User: What is the target, and where does the binder sit on it? These are the sequences.

Target: MIFVYIVCKNKAEAKKIGLFLIKKRLAVCCNIFPIDSIYWWRKKIVKSKETVLIVKTLKNDFKKIEKEAKKLHSYKAPCILEIPIKRVNLEYLNWLRQELSK

Starting nanobody: DVQLVESGGGLVQPGGSLRLSCAASGFTESTYELGWFRQAPGKEREFIGGIFLKINDAYYAVSVKGRFTISRDNSKNTLYLQMNSLRPEDTAVYYCAAEVVDDDDDIEENYYWGQGTLVTVSS

In silico complex, binder last:
């Protein structure tokens, strides 16, 4: 099981990318939450509001998810990360497998 | 507001073909997808397929995959449904729909619907 962690400019972008990946059967479900981002830009510390999209899947499809997400993403160089999940409770894992086989 | 008007429904024999049109207007930045649904008498509305507006990428329900094709004429702002190899089970009212996605907290029930066009597949 993996998470794909995607930083989006706002909630609408996160919803659009998440819905797209689910409708394409590349993901089972998504979690979306607001964040505050802090980073260096042009020798200054910048603060901005962004939205994280976490995509949950069992497939080793990171490259495909990255490619498809970039079609809708507004950033030229978006943050898209794979997070491997070591353990998950059996009931949740079984549900994920059932939904992805459809 | 998004406005959707379907046309092209009618009577066709099994194995025949028919093309439906959806004249669409009033799109915003939040307009995400155009799609086709159908509702046979006494049944729930069924999703057939859709097209993501930003990338012009189409996808289909299993029941119609390989027989139906969705396309779009951007110059006329028109969505098409090409239906081939029609079966009596395809008899339904066909609806064009638009899905809107924005920044609000409510992501349910953000559809705009056309009036529907009747397709009858019968010998």
């Amino acid at each position: 099981m993996i998470f794909v962690y995607i930083v989006c400019k706002n909630k609408a972008e996160a919803k659009k990318i998440g819905l797209f990946l689910i409708k394409k059967r590349l993901a089972v479900c998504c979690n979306i939450f607001p964040i505050d981002s802090i980073y260096w830009w042009r020798k200054k510390i910048v603060k901005s509001k962004e939205t994280v999209l976490i995509v949950k899947t069992l497939k080793n499809d990171f490259k495909k998810i990255e490619k498809e997400a970039k079609k809708l993403h507004s950033y030229k160089a978006p943050c898209i990360l794979e997070i491997p999940i070591k353990r998950v409770n059996l009931e949740y894992l079984n549900w994920l497998r059932q939904e992805l086989s459809k | 507001d998004v406005q959707l008007v379907e046309s092209g429904g009618g009577l066709v024999q099994p194995g025949g073909s028919l093309r439906l049109s959806c004249a669409a207007s009033g799109f915003t930045e939040s307009t995400y997808e155009l799609g086709w649904f159908r509702q046979a008498p006494g049944k729930e509305r069924e999703f057939i397929g859709g097209i993501f507006l930003k990338i012009n990428d189409a996808y289909y329900a299993v029941s119609v995959k390989g027989r139906f094709t969705i396309s779009r004429d951007n110059s006329k702002n028109t969505l098409y449904l090409q239906m081939n190899s029609l079966r009596p089970e395809d008899t339904a009212v066909y609806y064009c729909a638009a899905e809107v996605v924005d920044d609000d907290d409510d992501i349910e029930e953000n559809y705009y619907w056309g009036q529907g066009t009747l397709v009858t597949v019968s010998s």

Expert: The target is the cation tolerance protein CutA. The nanobody sits on a mostly helical surface where many positively charged lysines surround exposed leucine and phenylalanine side chains. Its three binding loops, CDR1, CDR2 and CDR3, all take part. Every structure and binding outcome here comes from computation, with nothing measured. Residues are numbered sequentially along each chain, without an antibody numbering scheme, and each design is compared with the parent sequence, meaning the best design up to that point.

User: What happens with Asp57→Asn and Asp102→Ala in the binder?

Expert: Asp57, in CDR2, forms a salt bridge with target Lys24 and lies near the like-charged target Glu68. Asp102, in CDR3, hydrogen-bonds through its backbone to target Lys15. The design ranks far worse, and no reliable binding pose emerges. Removing negative charge opposite a lysine-rich surface is a plausible cause, though neither mutation can be singled out.

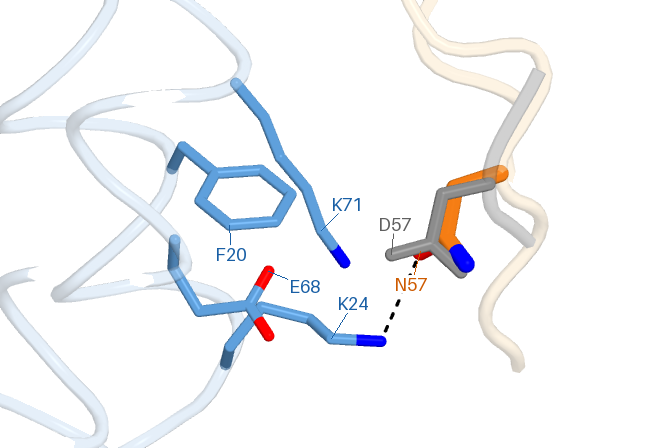
Asp57→Asn is shown with the old side chain gray, the new one orange, and target Phe20, Lys24, Glu68 and Lys71 blue. Each close-up shows one of several predicted models, with close polar atoms joined by dashes; the discussion ignores those that don't recur across predictions.

User: What about Asp103→Tyr with Ile107→Gln?

Expert: Both are in CDR3. Asp103 touches target Asn10 and Ala12 and hydrogen-bonds to the target backbone at Lys11 and Ala12, while Ile107 rests against target Lys15. Predicted affinity decreases sharply, and the binder's placement becomes uncertain. Aspartate is well suited to capping exposed backbone amides at the start of a helix, a role tyrosine probably cannot fill. The glutamine may also contribute.

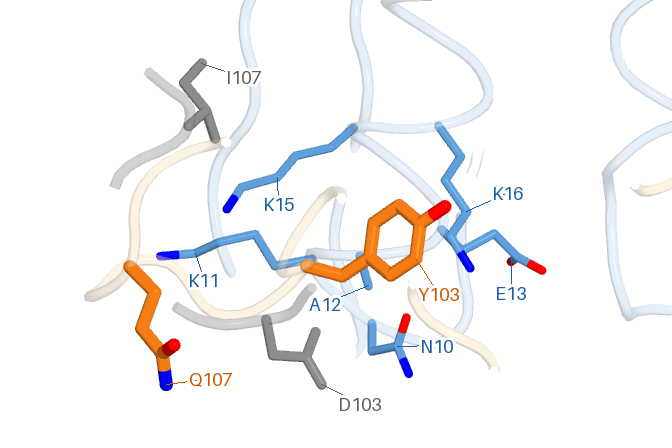
Asp103→Tyr and Ile107→Gln are overlaid on the parent pose near target Asn10, Lys11, Ala12 and Lys15.

User: How do Asp57→Trp and Asp103→Leu fare together?

Expert: These replace the aspartates that engage target Lys24 and the target backbone at Lys11 and Ala12. The pair ranks much worse, with no dependable model of the complex. Neither new side chain carries a charge or readily accepts hydrogen bonds, so either could be responsible.

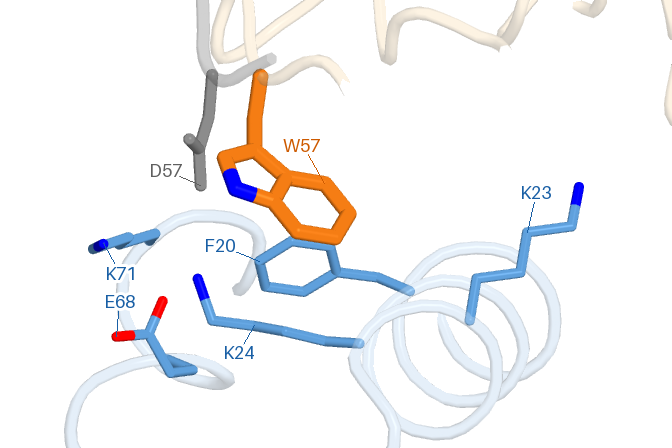
Asp57→Trp appears beside target Phe20, Lys23, Lys24, Glu68 and Lys71.

User: And Ile55→Trp?

Expert: Ile55, in CDR2, nestles among target Phe20, Lys71 and Leu72. There is a large decrease in predicted affinity, and the pose is unresolved. Tryptophan is also hydrophobic, so the likely problem is size: its rigid indole may not fit the space that isoleucine fills.

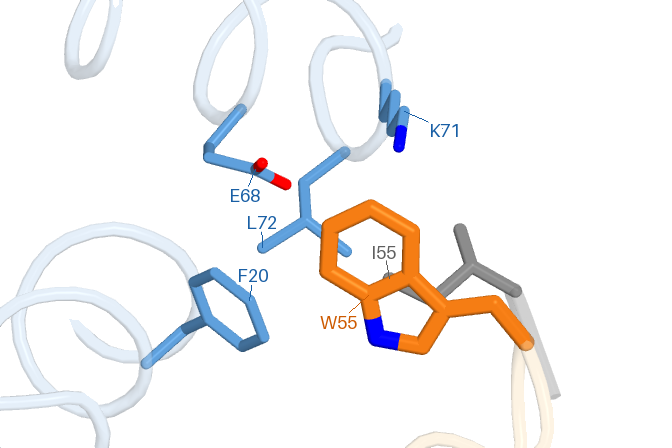
Ile55→Trp is drawn among target Phe20, Glu68, Lys71 and Leu72.

User: What do Tyr32→Arg and Glu99→Asp do?

Expert: Tyr32, in CDR1, lies against target Lys16 and Leu19 and hydrogen-bonds to the target backbone at Lys16 and Phe20. Glu99, in CDR3, forms a salt bridge with target Lys23. This design ranks far worse and cannot be placed with confidence. Arginine may be repelled by the lysines, or the shorter aspartate may fall short of its partner.

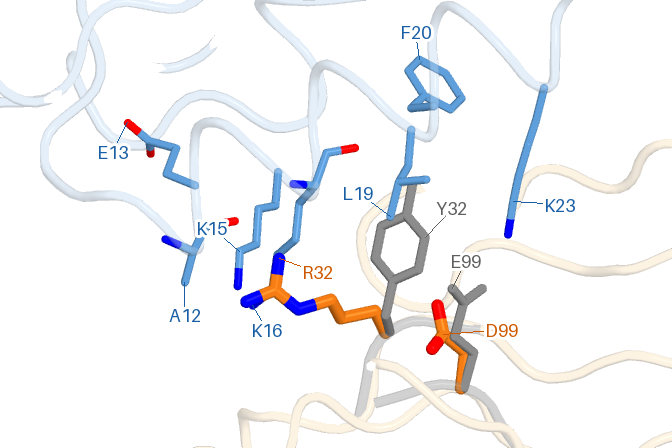
Tyr32→Arg and Glu99→Asp are superimposed on the parent pose by target Lys16, Leu19, Phe20 and Lys23.

User: What if the only mutation is Glu99→Tyr?

Expert: That exchanges the acid paired with target Lys23 for a neutral aromatic residue. Predicted affinity decreases greatly, leaving no trustworthy pose. Here position 99 is isolated, and the result suggests that it needs the charge, lacks room for a ring, or both.

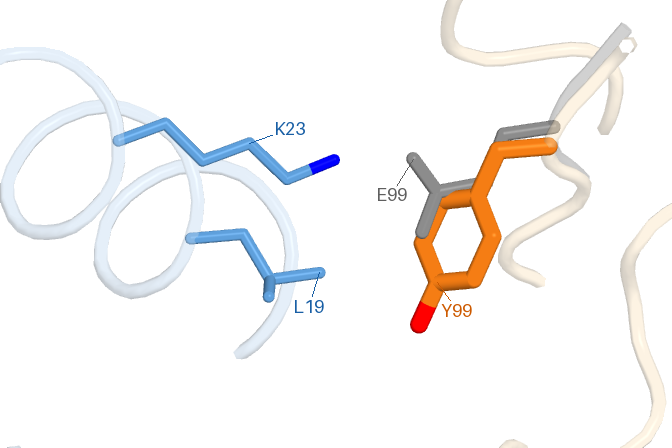
Glu99→Tyr is shown with target Leu19 and Lys23.

User: How about Tyr32→Asp with Ile107→Trp?

Expert: Tyr32 contacts the target helix at Lys16, Leu19 and Phe20, and Ile107 touches target Lys15. The design ranks about the same, so the parent sequence stays. Asp32 retains only the contact with target Lys16, while Trp107 still meets target Lys15. The tyrosine's hydrogen bonds may be dispensable, or the added negative charge or larger side chain at 107 may offset their loss.

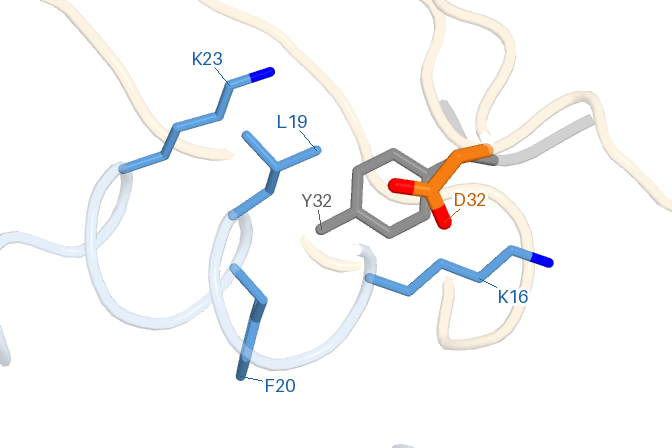
Tyr32→Asp appears alongside target Lys16, Leu19, Phe20 and Lys23.

User: What is the result of Glu99→Trp?

Expert: The glutamate is again the one paired with target Lys23. With tryptophan there, the design ranks far worse and has no well-defined binding mode. As with tyrosine, a bulky neutral ring seems a poor substitute for a flexible acid.

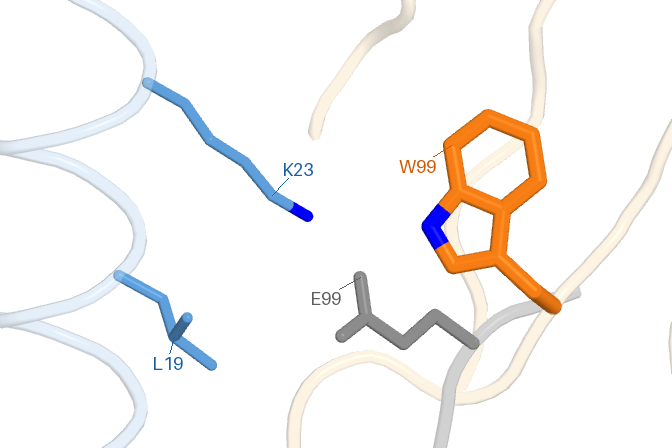
Glu99→Trp is pictured next to target Leu19 and Lys23.

User: And Asp105→Trp?

Expert: Asp105, in CDR3, makes a salt bridge with target Lys11. Predicted affinity increases, and this design becomes the parent sequence. Trp105 lies along target Lys11 and reaches Ile32, Phe33 and Pro34 on a target strand. Nearby, binder Asp102 gains a salt bridge with target Lys15, and the backbone of binder Asp103 gains a hydrogen bond to target Lys11. Burying this nonpolar patch probably outweighs the lost ion pair.

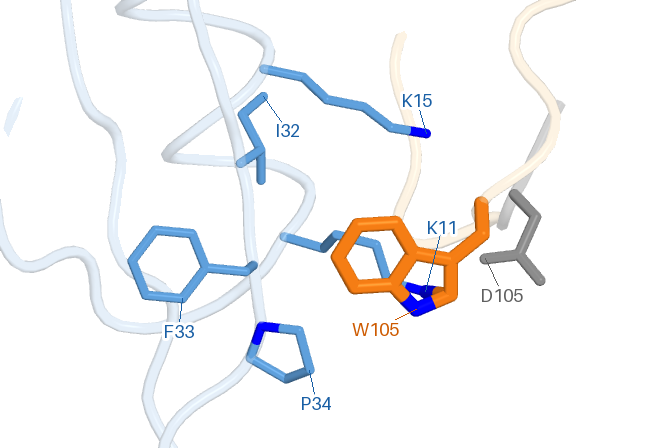
Asp105→Trp is displayed with target Lys11, Lys15, Ile32, Phe33 and Pro34.

User: With Trp105 in place, what does Asp103→Tyr do alone?

Expert: Asp103 now touches target Lys11, bonds to it through its own backbone, and still hydrogen-bonds to the target backbone at Lys11 and Ala12. The design ranks much worse, without a credible bound arrangement. This mutation is therefore damaging by itself, which supports the idea that a small acid anchors CDR3 at the end of the helix.

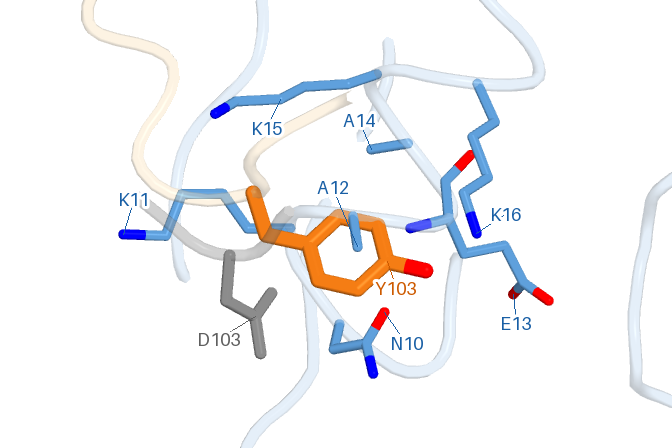
Asp103→Tyr is laid over the parent pose near target Asn10, Lys11, Ala12 and Lys15.

User: How does Asp57→Ser compare?

Expert: Asp57 pairs with the charge of target Lys24. Predicted affinity decreases. Ser57 hydrogen-bonds to that lysine, as does the backbone of binder Ala58, but binder Ile55 loses touch with target Lys71 and binder Trp105 with target Phe33. Neutral hydrogen bonds apparently do not make up for the salt bridge and the lost packing.

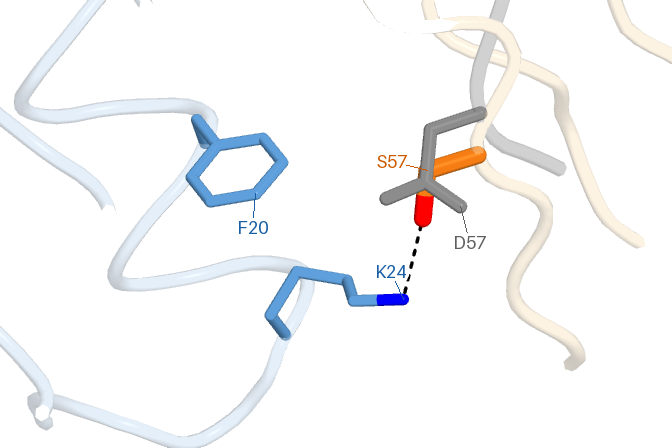
Asp57→Ser is seen with target Phe20 and Lys24.

User: What about Tyr32→Phe together with Asp102→Arg?

Expert: Tyr32 has its hydrogen bonds to the target backbone and leans on target Lys16 and Leu19. Asp102 holds target Lys15 by a backbone hydrogen bond and a salt bridge. The pair ranks better, and both mutations join the parent sequence.

Phe32 sits against target Lys16, Leu19 and Phe20. Arg102 gives up the salt bridge but keeps the backbone bond, while binder Asp103 and Asp104 pick up salt bridges with target Lys11 and Lys15, respectively. The gain could come from better nonpolar packing at 32, rearranged charge pairs in CDR3, or both.

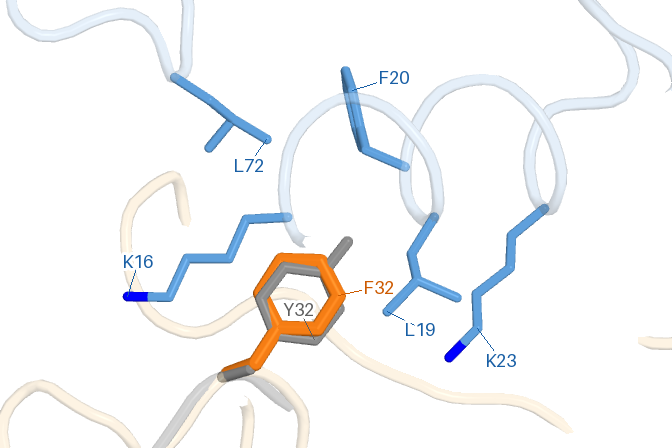
Tyr32→Phe is drawn with target Lys16, Leu19, Phe20, Lys23 and Leu72.

User: What follows from Phe52→Met and Glu99→Pro?

Expert: Phe52, in CDR2, presses against target Phe20 and Lys23, and Glu99 pairs with that same lysine. Predicted affinity decreases steeply, and the complex is too uncertain to read contacts from. Proline removes the acid and constrains the backbone, while methionine removes a flat ring. Either might account for the drop.

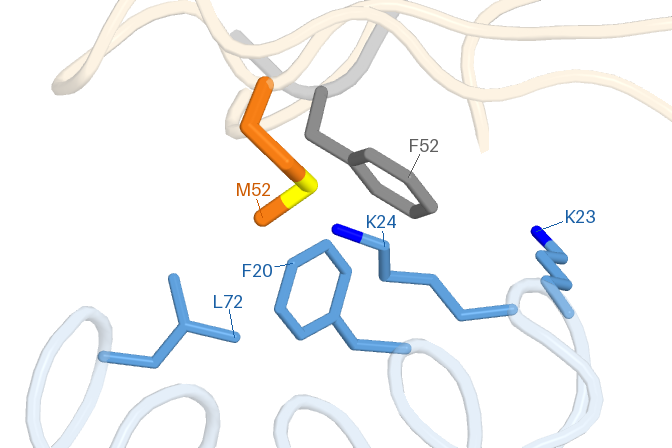
Phe52→Met appears near target Phe20, Lys23, Lys24 and Leu72.

User: And the charge reversal Glu29→Lys?

Expert: Glu29, in CDR1, hydrogen-bonds through its backbone to target Lys16. The ranking is essentially unchanged, and the parent sequence keeps glutamate. Lys29 makes the same bond, and the reversal is probably tolerated because that contact does not use the side chain.

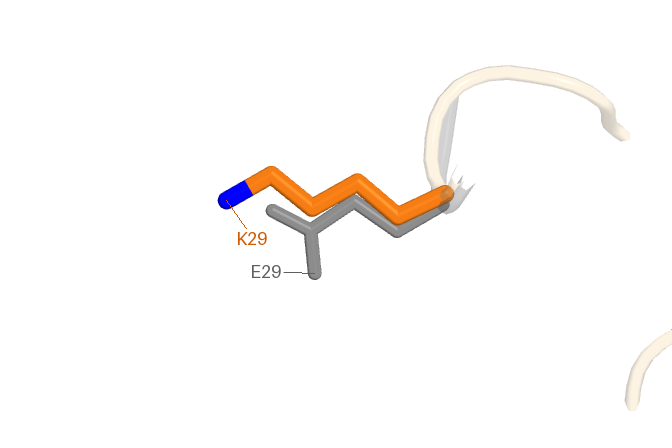
Glu29→Lys is shown with no target residue close enough to be drawn.

User: How does Phe52→Tyr fare?

Expert: This adds a hydroxyl to the ring that meets target Phe20 and Lys23. The design ranks far worse. Tyr52 keeps those contacts, although binder Phe32 no longer reaches target Phe20. The hydroxyl may disturb a closely fitted nonpolar cluster, but the contacts alone do not explain so large a loss.

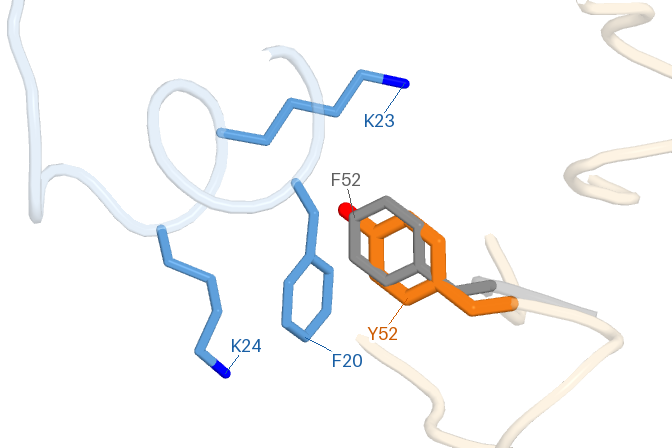
Phe52→Tyr is pictured with target Phe20, Lys23 and Lys24.

User: What about Phe52→Ile?

Expert: A branched aliphatic group replaces the ring spanning target Phe20 and Lys23. The result is a decrease in predicted affinity. Ile52 touches only target Phe20, binder Phe32 loses that residue, and binder Glu29 loses its bond to target Lys16. Binder Asp57 gains contact with target Phe20 and a salt bridge with target Lys71, but these seem insufficient to replace the ring's broad coverage.

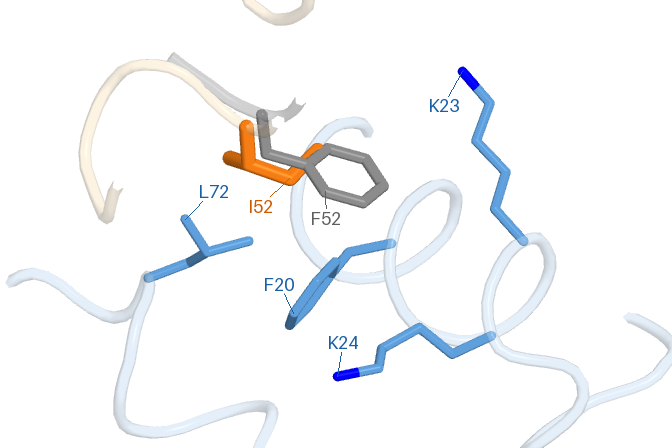
Phe52→Ile is displayed beside target Phe20, Lys23, Lys24 and Leu72.

User: And Phe52→Val?

Expert: Valine puts a still smaller group where phenylalanine meets target Phe20 and Lys23. It also ranks worse. Val52 reaches only target Phe20, and binder Glu29 and Asp57 change contacts just as they do with isoleucine. Binder Phe32 trades target Leu19 and Phe20 for target Leu72. Smaller side chains at 52 appear to let the neighboring loops settle less favorably.

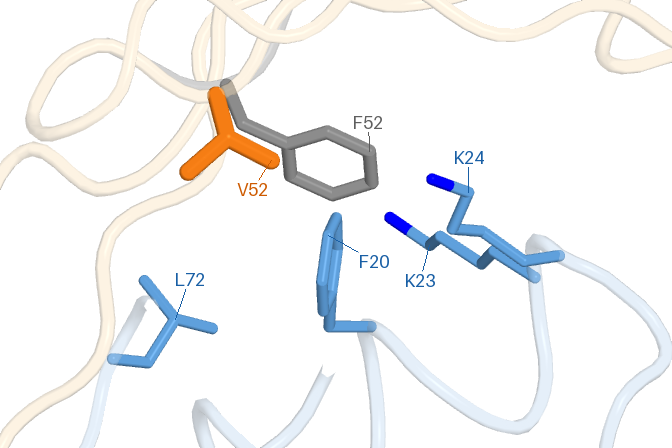
Phe52→Val is seen among target Phe20, Lys23, Lys24 and Leu72.

User: What happens with Asp104→Pro?

Expert: Asp104, in CDR3, engages target Lys15 through both a salt bridge and a hydrogen bond from its own backbone. The design ranks far worse, and no convincing pose is found. Proline has no charge, lacks a backbone amide hydrogen and restricts how the chain can bend, so it may both release the lysine and distort the loop.

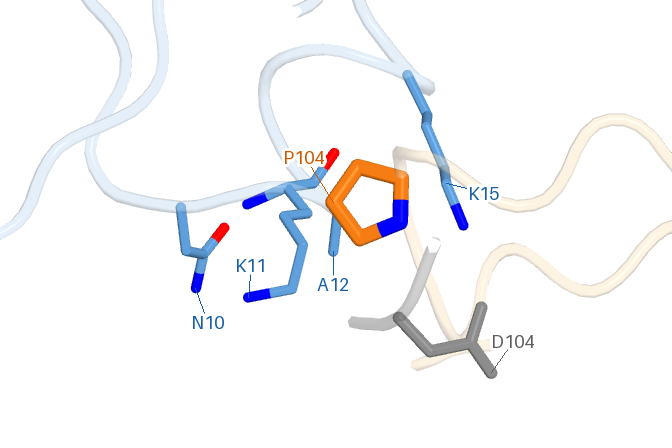
Asp104→Pro is overlaid on the parent pose beside target Asn10, Lys11, Ala12 and Lys15.

User: What does Asp57→Glu do?

Expert: Asp57 has its salt bridge with target Lys24, close to the negative charge of target Glu68. Predicted affinity increases, and the mutation is carried forward. Glu57 bridges target Lys24 and Lys71, although it remains near target Glu68. The extra methylene likely gives the acid enough reach to engage both lysines while binder Phe52 stays in place.

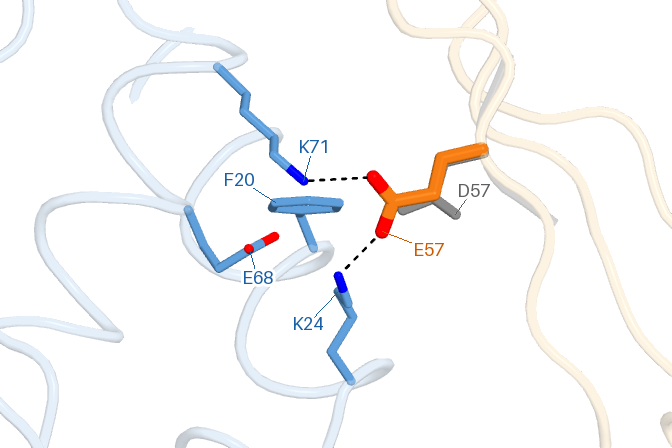
Asp57→Glu is shown with target Phe20, Lys24, Glu68 and Lys71.

User: Which design is best overall?

Expert: It is the one combining Tyr32→Phe, Asp57→Glu, Asp102→Arg and Asp105→Trp. It ranks far better than the starting nanobody, and its interface is predicted with moderate confidence.

Final nanobody: DVQLVESGGGLVQPGGSLRLSCAASGFTESTFELGWFRQAPGKEREFIGGIFLKINEAYYAVSVKGRFTISRDNSKNTLYLQMNSLRPEDTAVYYCAAEVVRDDWDIEENYYWGQGTLVTVSS

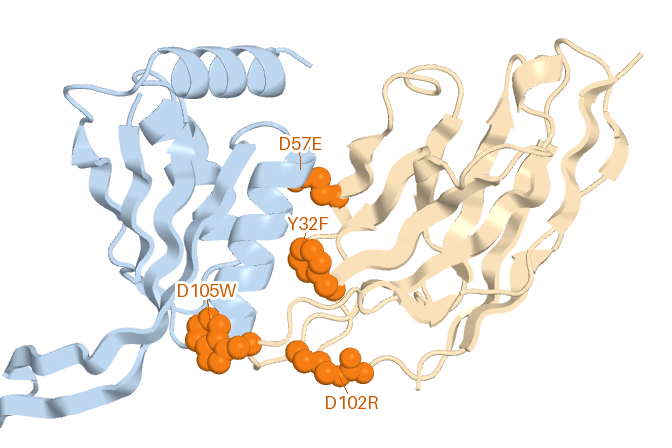
The whole final complex has the target in pale blue and the binder in pale orange, with the side chains that differ from the start as orange spheres.

User: What does this target want from a binder?

Expert: The predictions favor closely fitted nonpolar side chains surrounded by well-placed acids. Binder Phe32, Phe52 and Ile55 gather around target Phe20, with phenylalanine preferred over every alternative tried at 52. A tryptophan at 105 covers a second patch at target Ile32, Phe33 and Pro34. The favored acids are glutamate at 57 for target Lys24 and Lys71, glutamate at 99 for target Lys23, aspartate at 103 for the target backbone at Lys11 and Ala12, and aspartate at 104 for target Lys15.

Placement seems to matter more than total charge, since binder positions 29 and 102, which bond through their backbones, can carry basic side chains. The predictions disfavor neutral replacements for the acids at 57 and 99, bulky rings at 55 or 103, proline at 104, and either an added hydroxyl or a smaller side chain at 52.